Biochemist: The target is the Phage-Barnase-EndoU-ColicinE5/D-RelE like nuclease 3 domain-containing protein from Flavobacterium.

Target sequence: MDLLDLDDHIPYLGINPSAAHLQELYQVFKADFIDTVFYFDGCRVKIDVANSKEEGFETYPHTFVKIITRGDKGKRVFDKKRANKIHWIKPILENKDTEDVICFQFLEADGKIRDYFWFKEGNFLVVMEKITPDYMIISCFHIDDARNQKYYEDKYTKRVK

Starting minibinder sequence: NLFDLALLALSPPEIFEAFKAYVDEQRAAGADLSEEALVQMYREFIRQLRRQYGDEDLDDDLDGVTPEMVREQYRLLDQ

Predicted structure:
């Protein structure tokens, strides 16, 4: 798959998704990360399978809900732009060794090391943490404002070397 | 002001140096800060920085912030 061909999964998706739209988005995520074992760099990629505590999303895994919503924990709202890129995560990780994806590690303020996979052309980040012997998907999001763009560029500059 | 540090992503030493300056101000104002209080203050400091930058998706229990981690950060600043 050429990453430059990636586009929205449901282009007409609104800010108030139907149950059918949520299920369609979930089937993509489920096929990529639940129904089969996805290996990254020889390690299993896992998600947090516990049900979300976010209102209206309690039947879905934490990681799925985190990816399709935006905002503070307990106050997250559906984000159609994030949701429409649900199918981008796996191809980005599969293409980590190409010029299209910038890969780096960052030592977070809490001492954890996070792995960043930045598809620059689509301006989309996948964030994982290695929790030996596995990788855990922490979050995935597009960058849509200049302040956040600068922030992640600064993380890259100060990456683990 | 803590949130004026929002212009750049800070490295862990830079974040901790800013935190130490904040702690020093609180102690100068008369606060008696236990080690447990410092741990909770640092967790809240990190949460507020992440919220300010739109980095709240990385927010979690911050269980990597321990008394040992805080002591090590102070030790590194003395070098």
């Amino acid at each position: 798959m050429d990453l430059l061909d990636l586009d929205d999964h449901i282009p007409y998706l609104g800010i108030n998704p139907s149950a059918a739209h949520l299920q369609e988005l979930y089937q993509v995520f489920k096929a990529d990360f639940i129904d089969t074992v996805f290996y990254f760099d020889g390690c299993r990629v896992k998600i947090d399978v516990a049900n979300s505590k976010e209102e209206g999303f309690e039947t879905y895994p934490h990681t799925f809900v985190k990816i399709i919503t935006r905002g503070d924990k307990g106050k997250r709202v559906f984000d159609k732009k994030r949701a429409n890129k649900i199918h981008w995560i796996k191809p980005i990780l599969e293409n980590k060794d190409t010029e299209d994806v910038i890969c780096f590690q960052f030592l977070e303020a809490d001492g954890k090391i996070r792995d960043y996979f930045w598809f620059k052309e689509g301006n989309f980040l996948v964030v994982m943490e290695k929790i030996t012997p596995d990788y855990m998907i922490i979050s995935c999001f597009h960058i849509d404002d200049a302040r956040n763009q600068k922030y992640y560029e600064d993380k890259y500059t100060k990456r683990v070397k | 002001n803590l949130f004026d540090l929002a212009l750049l992503a800070l490295s862990p030493p830079e974040i901790f140096e800013a935190f130490k300056a904040y702690v020093d101000e609180q102690r100068a104002a008369g606060a008696d800060l236990s080690e447990e209080a410092l741990v909770q203050m640092y967790r809240e400091f990190i949460r507020q920085l992440r919220r300010q930058y739109g980095d709240e998706d990385l927010d979690d229990d911050l269980d990597g912030v321990t008394p040992e981690m805080v002591r090590e950060q102070y030790r590194l600043l003395d070098q």

Structural biologist: All the structures and binding effects here come from computed models of the complex, and none is measured.

Biochemist: What does D55F do, in the loop after the binder's second helix?

Structural biologist: Computed binding goes down sharply. Asp55 hydrogen-bonds to the target's Tyr151 and Tyr152 and forms a salt bridge with Lys155. Phenylalanine can supply neither interaction, which probably explains the loss, though the mutant cannot be placed reliably on the target.

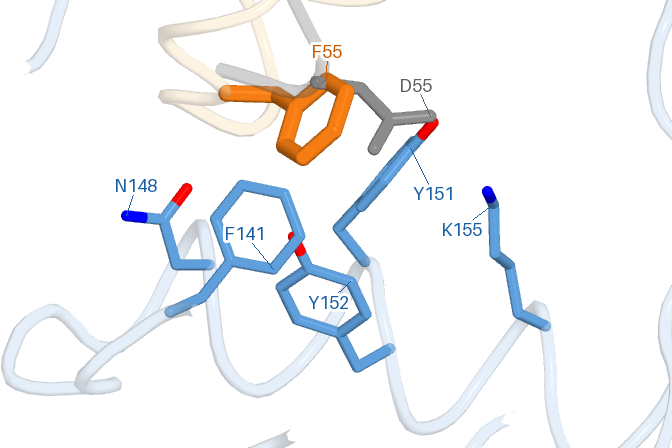
D55F, with the old side chain gray, the new one orange, and target residues including Tyr151, Tyr152 and Lys155 blue. Only one of the repeated predictions is pictured each time, with dashes for its possible hydrogen bonds; the text goes by what most predictions agree on, which may be fewer bonds.

Biochemist: And R50H, within that second helix?

Structural biologist: It is predicted to impair binding. Arg50 pairs with the target's Glu108, despite lying near the positive Arg114. Histidine is shorter and mostly neutral, so it would presumably give up that salt bridge, but its own contacts are uncertain.

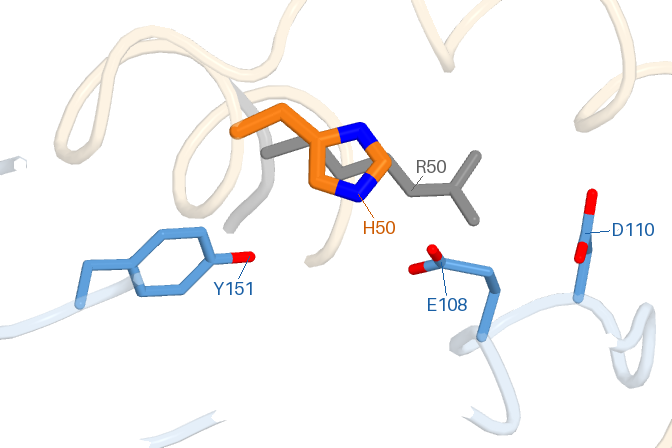
R50H beside target residues Glu108, Asp110 and Tyr151.

Biochemist: What about the neighboring arginine, with R51Q?

Structural biologist: Computed binding goes down. Arg51 rests against the target's Asp72 in a salt bridge. There is no dependable model of the glutamine version, but removing the positive charge opposite an acid is a plausible cause.

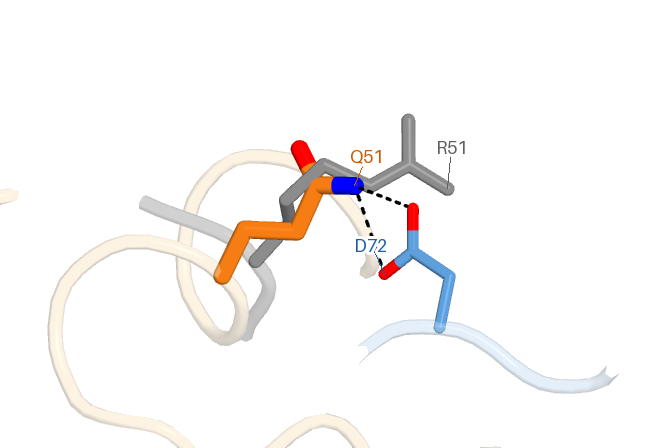
R51Q with the target's Asp72.

Biochemist: How does L62A fare, further along the binder's loop?

Structural biologist: This mutation is predicted to impair binding. Leu62 lies against the target's Asp110. Alanine may leave a gap there or support the loop less well, though the modelled complex is too uncertain to say.

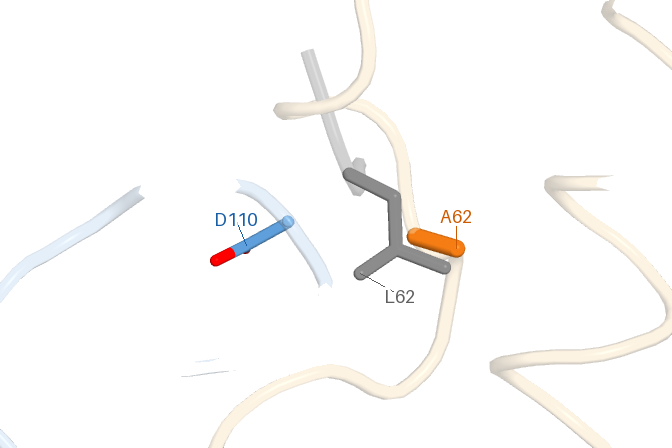
L62A near the target's Asp110.

Biochemist: Q52N shortens an amide side chain in helix 2. What follows?

Structural biologist: Computed binding falls, so the starting design is still the running best. Gln52 only grazes the target's Arg147, and the mutant has no trustworthy placement. The contacts don't explain this result.

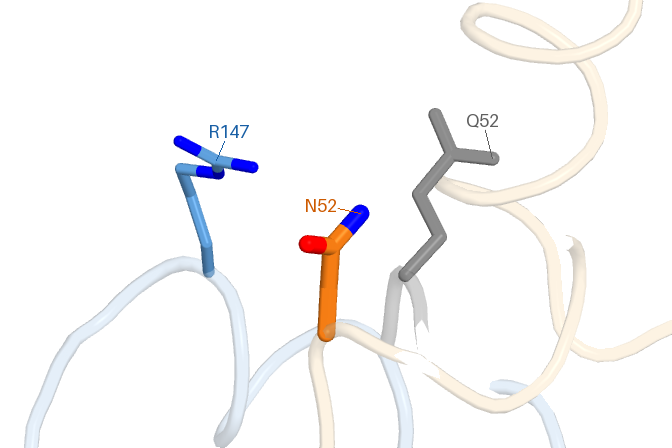
Q52N and the target's Arg147.

Biochemist: Back at position 55, what does D55E do?

Structural biologist: Computed binding goes up, making this the running best. Glu55 keeps the bonds to the target's Tyr151, Tyr152 and Lys155, adds contact with Phe141, and avoids the aspartate's close approach to the negative Glu108. The extra methylene seems to position the same charge more comfortably.

Elsewhere, the binder's Gln52 backbone gains a hydrogen bond to target Arg147, and its Glu56 gains one to the backbone of target Gly71. Binder Leu62 and Asp63 lose their contacts with target Asp110 and Lys112.

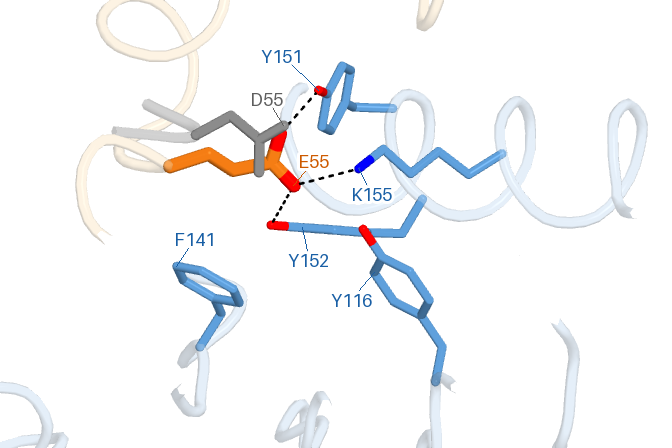
D55E among target residues Tyr116, Phe141, Tyr151, Tyr152 and Lys155.

Biochemist: With Glu55 carried forward, what comes of D61Y in the same loop?

Structural biologist: It is predicted to impair binding severely. Asp61 touches the target's Lys112 and forms a salt bridge with Arg114, although the acidic Glu129 is close. A bulky, neutral ring would forfeit that bridge and might crowd the site, but where it would settle is unclear.

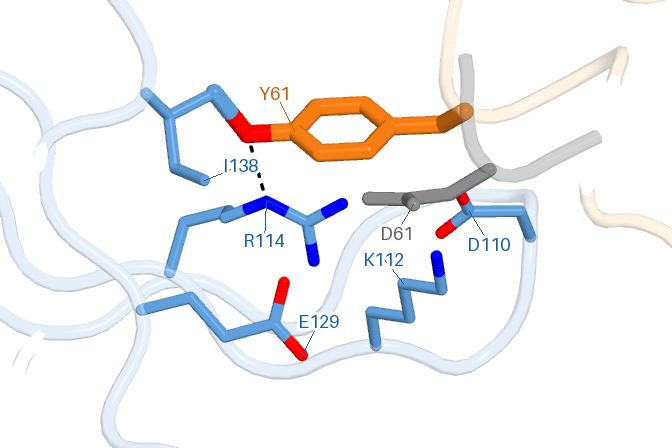
D61Y with target residues including Lys112, Arg114 and Glu129.

Biochemist: This round combines two loop mutations, L7A and E56L. What happens?

Structural biologist: Computed binding goes down. Binder Leu7 contacts the target's Arg147, whereas alanine only brushes Lys150 and Asp154. Binder Leu56 lies against target Gly71 and Asp72 but lacks glutamate's hydrogen bond to the Gly71 backbone. Either loss could matter, and the pair doesn't separate them.

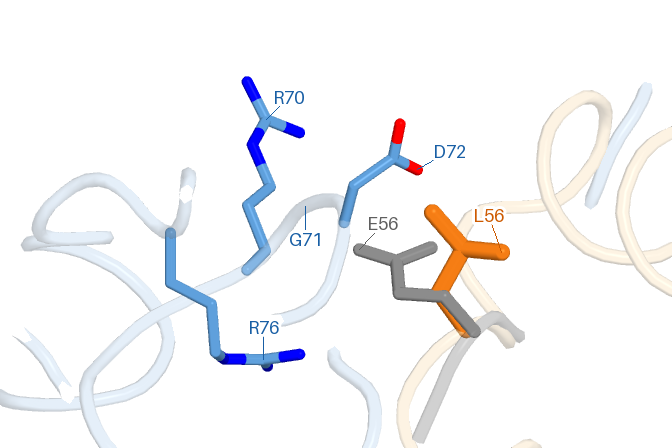
E56L beside target residues Arg70, Gly71, Asp72 and Arg76.

Biochemist: And P12Y, in the binder's first helix?

Structural biologist: Computed binding is essentially unchanged, so proline stays. Tyrosine trades proline's contact with the target's Leu107 for one with Phe106. Binder Asp61 gains contact with target Asp110, while binder Leu8 and Ala9 lose their packing against target Asp154. The gains and losses may cancel.

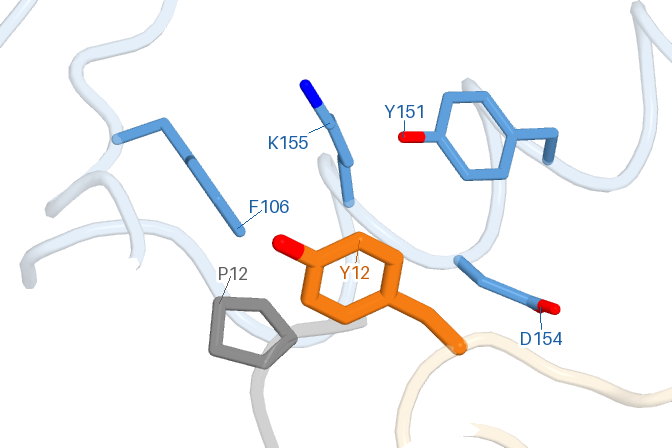
P12Y, with the old binder laid onto the new pose, and target residues Phe106, Tyr151, Asp154 and Lys155.

Biochemist: What about a small polar residue in the loop, E56S?

Structural biologist: Predicted binding holds steady, and the mutation isn't kept. Serine hydrogen-bonds to the target's Asp72, replacing glutamate's bond to the Gly71 backbone. One polar contact apparently serves about as well as the other.

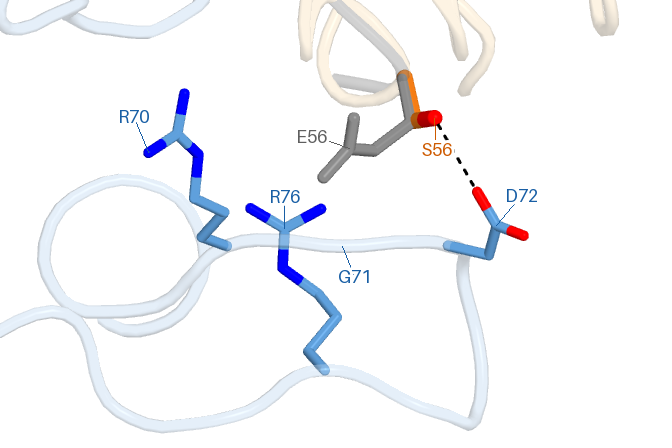
E56S near target residues Arg70, Gly71, Asp72 and Arg76.

Biochemist: How about L8G, in the loop before helix 1, together with M69F in helix 3?

Structural biologist: Computed binding goes up greatly, and both join the running best. Phe69 keeps methionine's contact with the target's Asp110 and extends to Gly111, where the absence of a side chain may let a flat ring approach the backbone. Gly8 gives up leucine's packing against target Lys150 and Asp154, only skimming Tyr151 and Asp154.

The binder's Ile46 and Leu62 also gain contact with target Asp110, though its Glu56 loses the bond to Gly71. The ring, a more flexible loop at glycine, or both could be responsible.

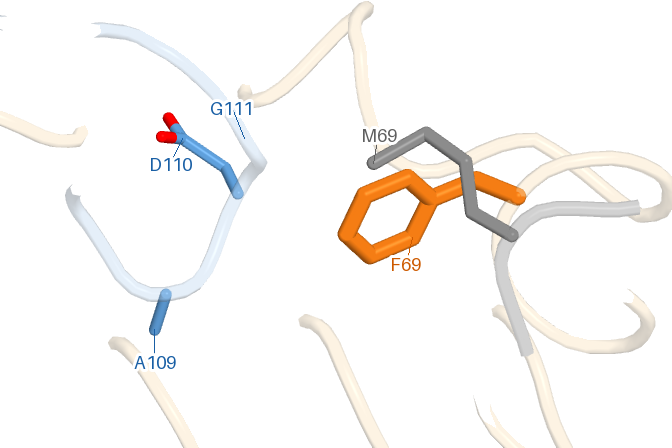
M69F against target residues Ala109, Asp110 and Gly111.

Biochemist: What does L7P do, beside the new glycine?

Structural biologist: It leaves computed binding about where it was and isn't carried forward. In this design Leu7 makes only glancing contact with the target's Lys150 and Asp154, and proline just grazes Asp154, so there seems little to lose at this position.

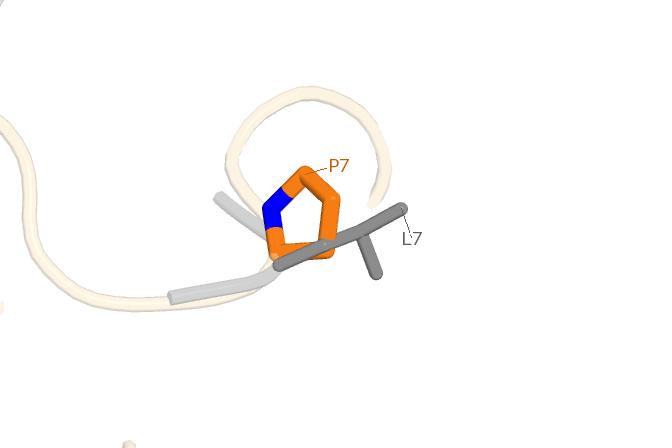
L7P, with no target residue close enough to be drawn.

Biochemist: And trimming a helix 2 side chain with I46V?

Structural biologist: There is no appreciable change in computed binding, and Ile46 stays. Isoleucine reaches the target's Ala109 and Asp110, while valine reaches only Ala109. Binder Phe69 also loses touch with target Gly111, which suggests that this contact alone doesn't account for the earlier large gain.

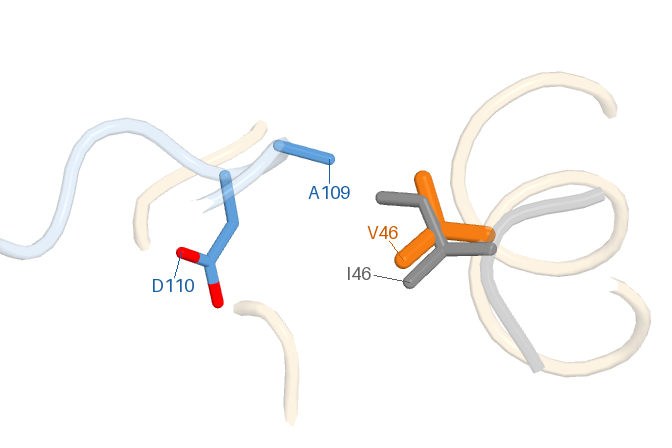
I46V beside target residues Ala109 and Asp110.

Biochemist: What happens when F69I replaces the ring in helix 3?

Structural biologist: Computed binding drops. Where phenylalanine covers the target's Asp110 and Gly111, isoleucine scarcely reaches Asp110. The binder's Ile46, Arg50 and Leu62 lose their interactions with Asp110 too, so the ring may help hold this whole patch together. That favors phenylalanine over isoleucine, without telling us how much L8G contributes.

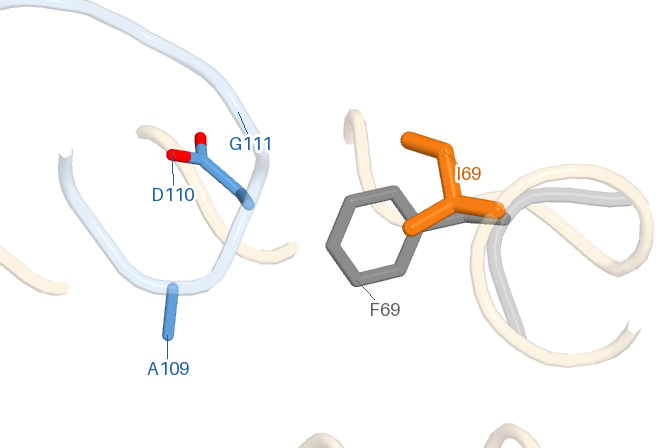
F69I with target residues Ala109, Asp110 and Gly111.

Biochemist: How does the loop mutation E55I turn out?

Structural biologist: It is predicted to impair binding heavily. Isoleucine still touches the target's Tyr151, but loses the hydrogen bonds to Tyr151 and Tyr152, the Lys155 salt bridge and the Phe141 contact. The binder shifts, and its Ala9 backbone lets go of target Asp154 and Lys158. Taken with D55F, this suggests that hydrophobic bulk cannot stand in for a carboxylate here.

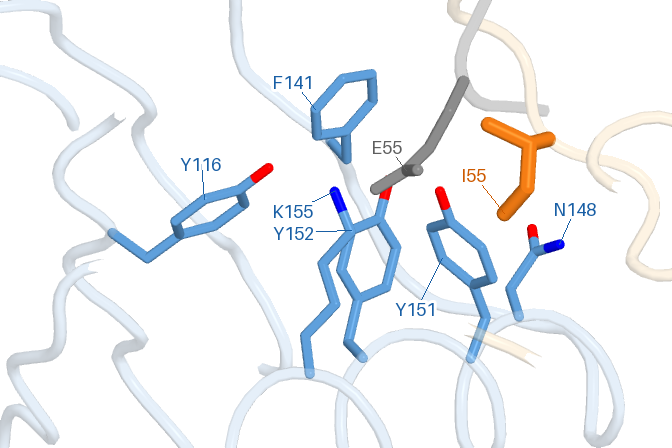
E55I among target residues including Phe141, Tyr151, Tyr152 and Lys155.

Biochemist: Returning to helix 1, what about P12L?

Structural biologist: That is predicted to improve binding, and it becomes the running best. Leucine retains proline's contact with the target's Leu107 and adds Ala109. A flexible aliphatic side chain appears to suit this nonpolar patch, whereas the larger tyrosine ends up at Phe106 with no net benefit.

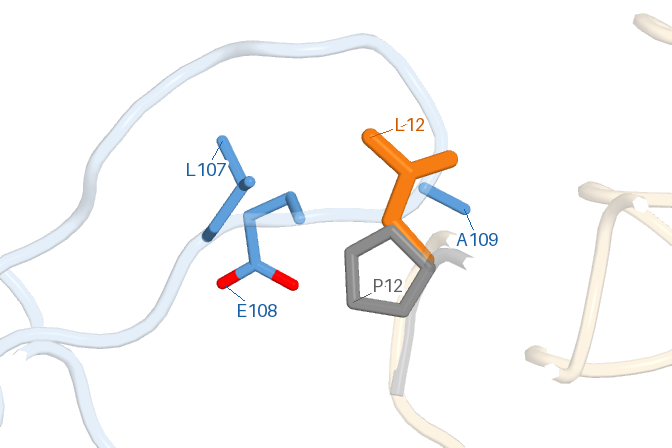
P12L beside target residues Leu107, Glu108 and Ala109.

Biochemist: On that background, what comes of I15V in helix 1 combined with F69I?

Structural biologist: Computed binding goes down. Ile15 touches the target's Ala109, but valine finds no consistent partner, and Ile69 again loses most of the ring's contact with target Asp110 and Gly111. Since F69I is unfavorable alone in the earlier round, we can't tell whether I15V adds a cost.

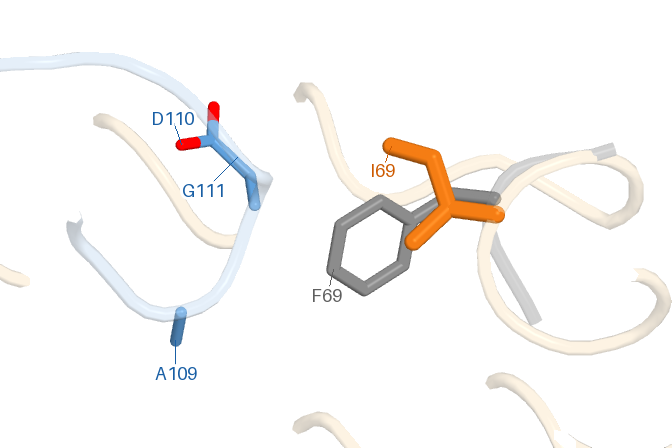
F69I near target residues Ala109, Asp110 and Gly111.

Biochemist: And Y42R, in helix 2?

Structural biologist: Computed binding falls steeply. Tyr42 lies against the target's Ala109 and hydrogen-bonds to its backbone. Arginine keeps the bond but loses the packing. That seems a small change for so large an effect. The ring may also support the binder's fold, or a charge may be costly here, but the contacts establish neither.

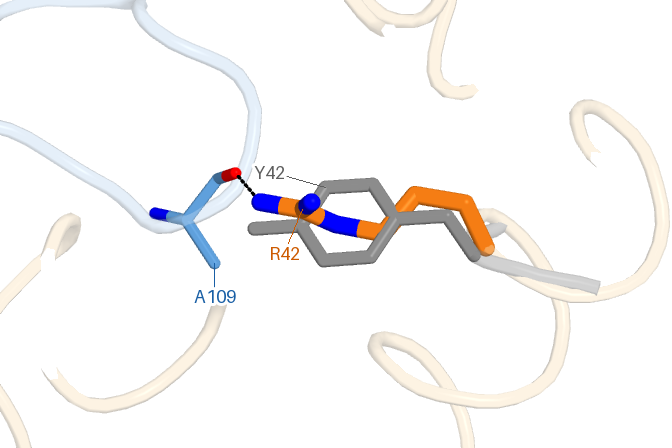
Y42R with the target's Ala109.

Biochemist: What does L58D do in the loop after helix 2?

Structural biologist: It is predicted to impair binding. Leu58 sits against the target's Phe141, while aspartate makes only faint contact with Lys66 and Ile138. Binder Arg50 also loses its bridge to target Glu108, and binder Asp57 its hydrogen bond to target Ser139. A nonpolar contact with the ring probably helps seat the loop.

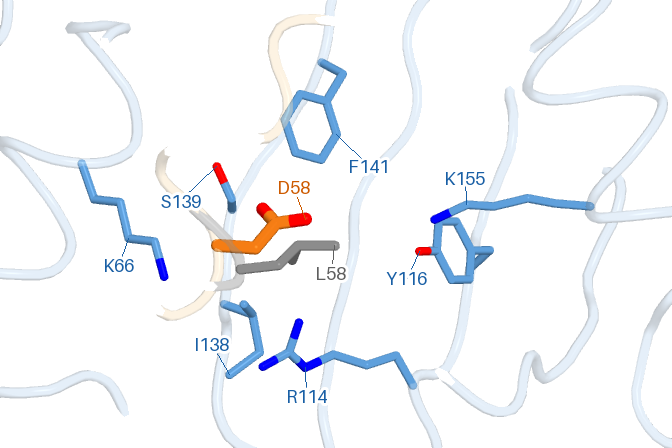
L58D among target residues including Lys66, Ile138, Ser139 and Phe141.

Biochemist: Which design comes out best overall?

Structural biologist: The one carrying L8G, P12L, D55E and M69F. Its computed binding is far better than the starting design's, and its interface is predicted with confidence.

Final sequence: NLFDLALGALSLPEIFEAFKAYVDEQRAAGADLSEEALVQMYREFIRQLRRQYGEEDLDDDLDGVTPEFVREQYRLLDQ

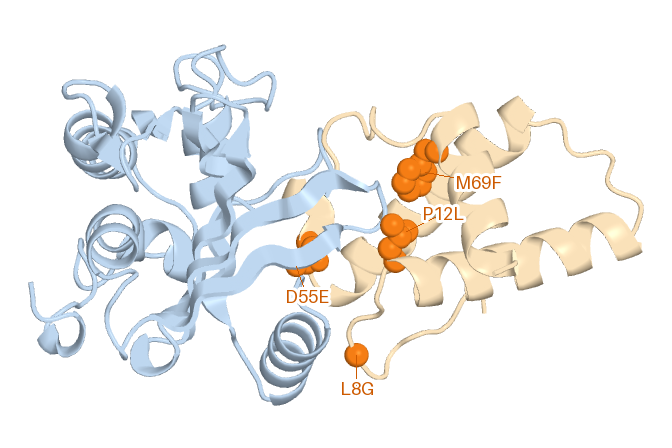
The whole final complex, with the target pale blue, the binder pale orange, and side chains that differ from the start as orange spheres.

Biochemist: So what does this target want from a binder?

Structural biologist: The predictions favor a loop with well-placed acids. Binder position 55 does best with glutamate, meeting the target's Tyr151, Tyr152 and Lys155. Aspartate is much preferred to tyrosine at 61. Binder Asp57 bridges to target Arg76 and Arg82, although no mutation tests it. Among these acids the models favor leucines at 58 and 62, and just before the loop, arginines at 50 and 51 facing the target's Glu108, Asp110 and Asp72.

They also favor nonpolar and aromatic cover over the target's stretch from Leu107 to Gly111. That means leucine at binder position 12, tyrosine at 42 and phenylalanine at 69, with Ile15 and Ile46 alongside. Gly8 accompanies Phe69, but its own effect is unknown. There is room for proline at 7, valine at 46 or serine at 56.

The changes to avoid, on these predictions, are above all replacing the acid at 55 or 61 with a bulky neutral residue, or putting arginine at 42. It also costs to exchange the arginines at 50 and 51 for neutral residues, put an acid at 58, or shorten the side chains at 52, 62 and 69.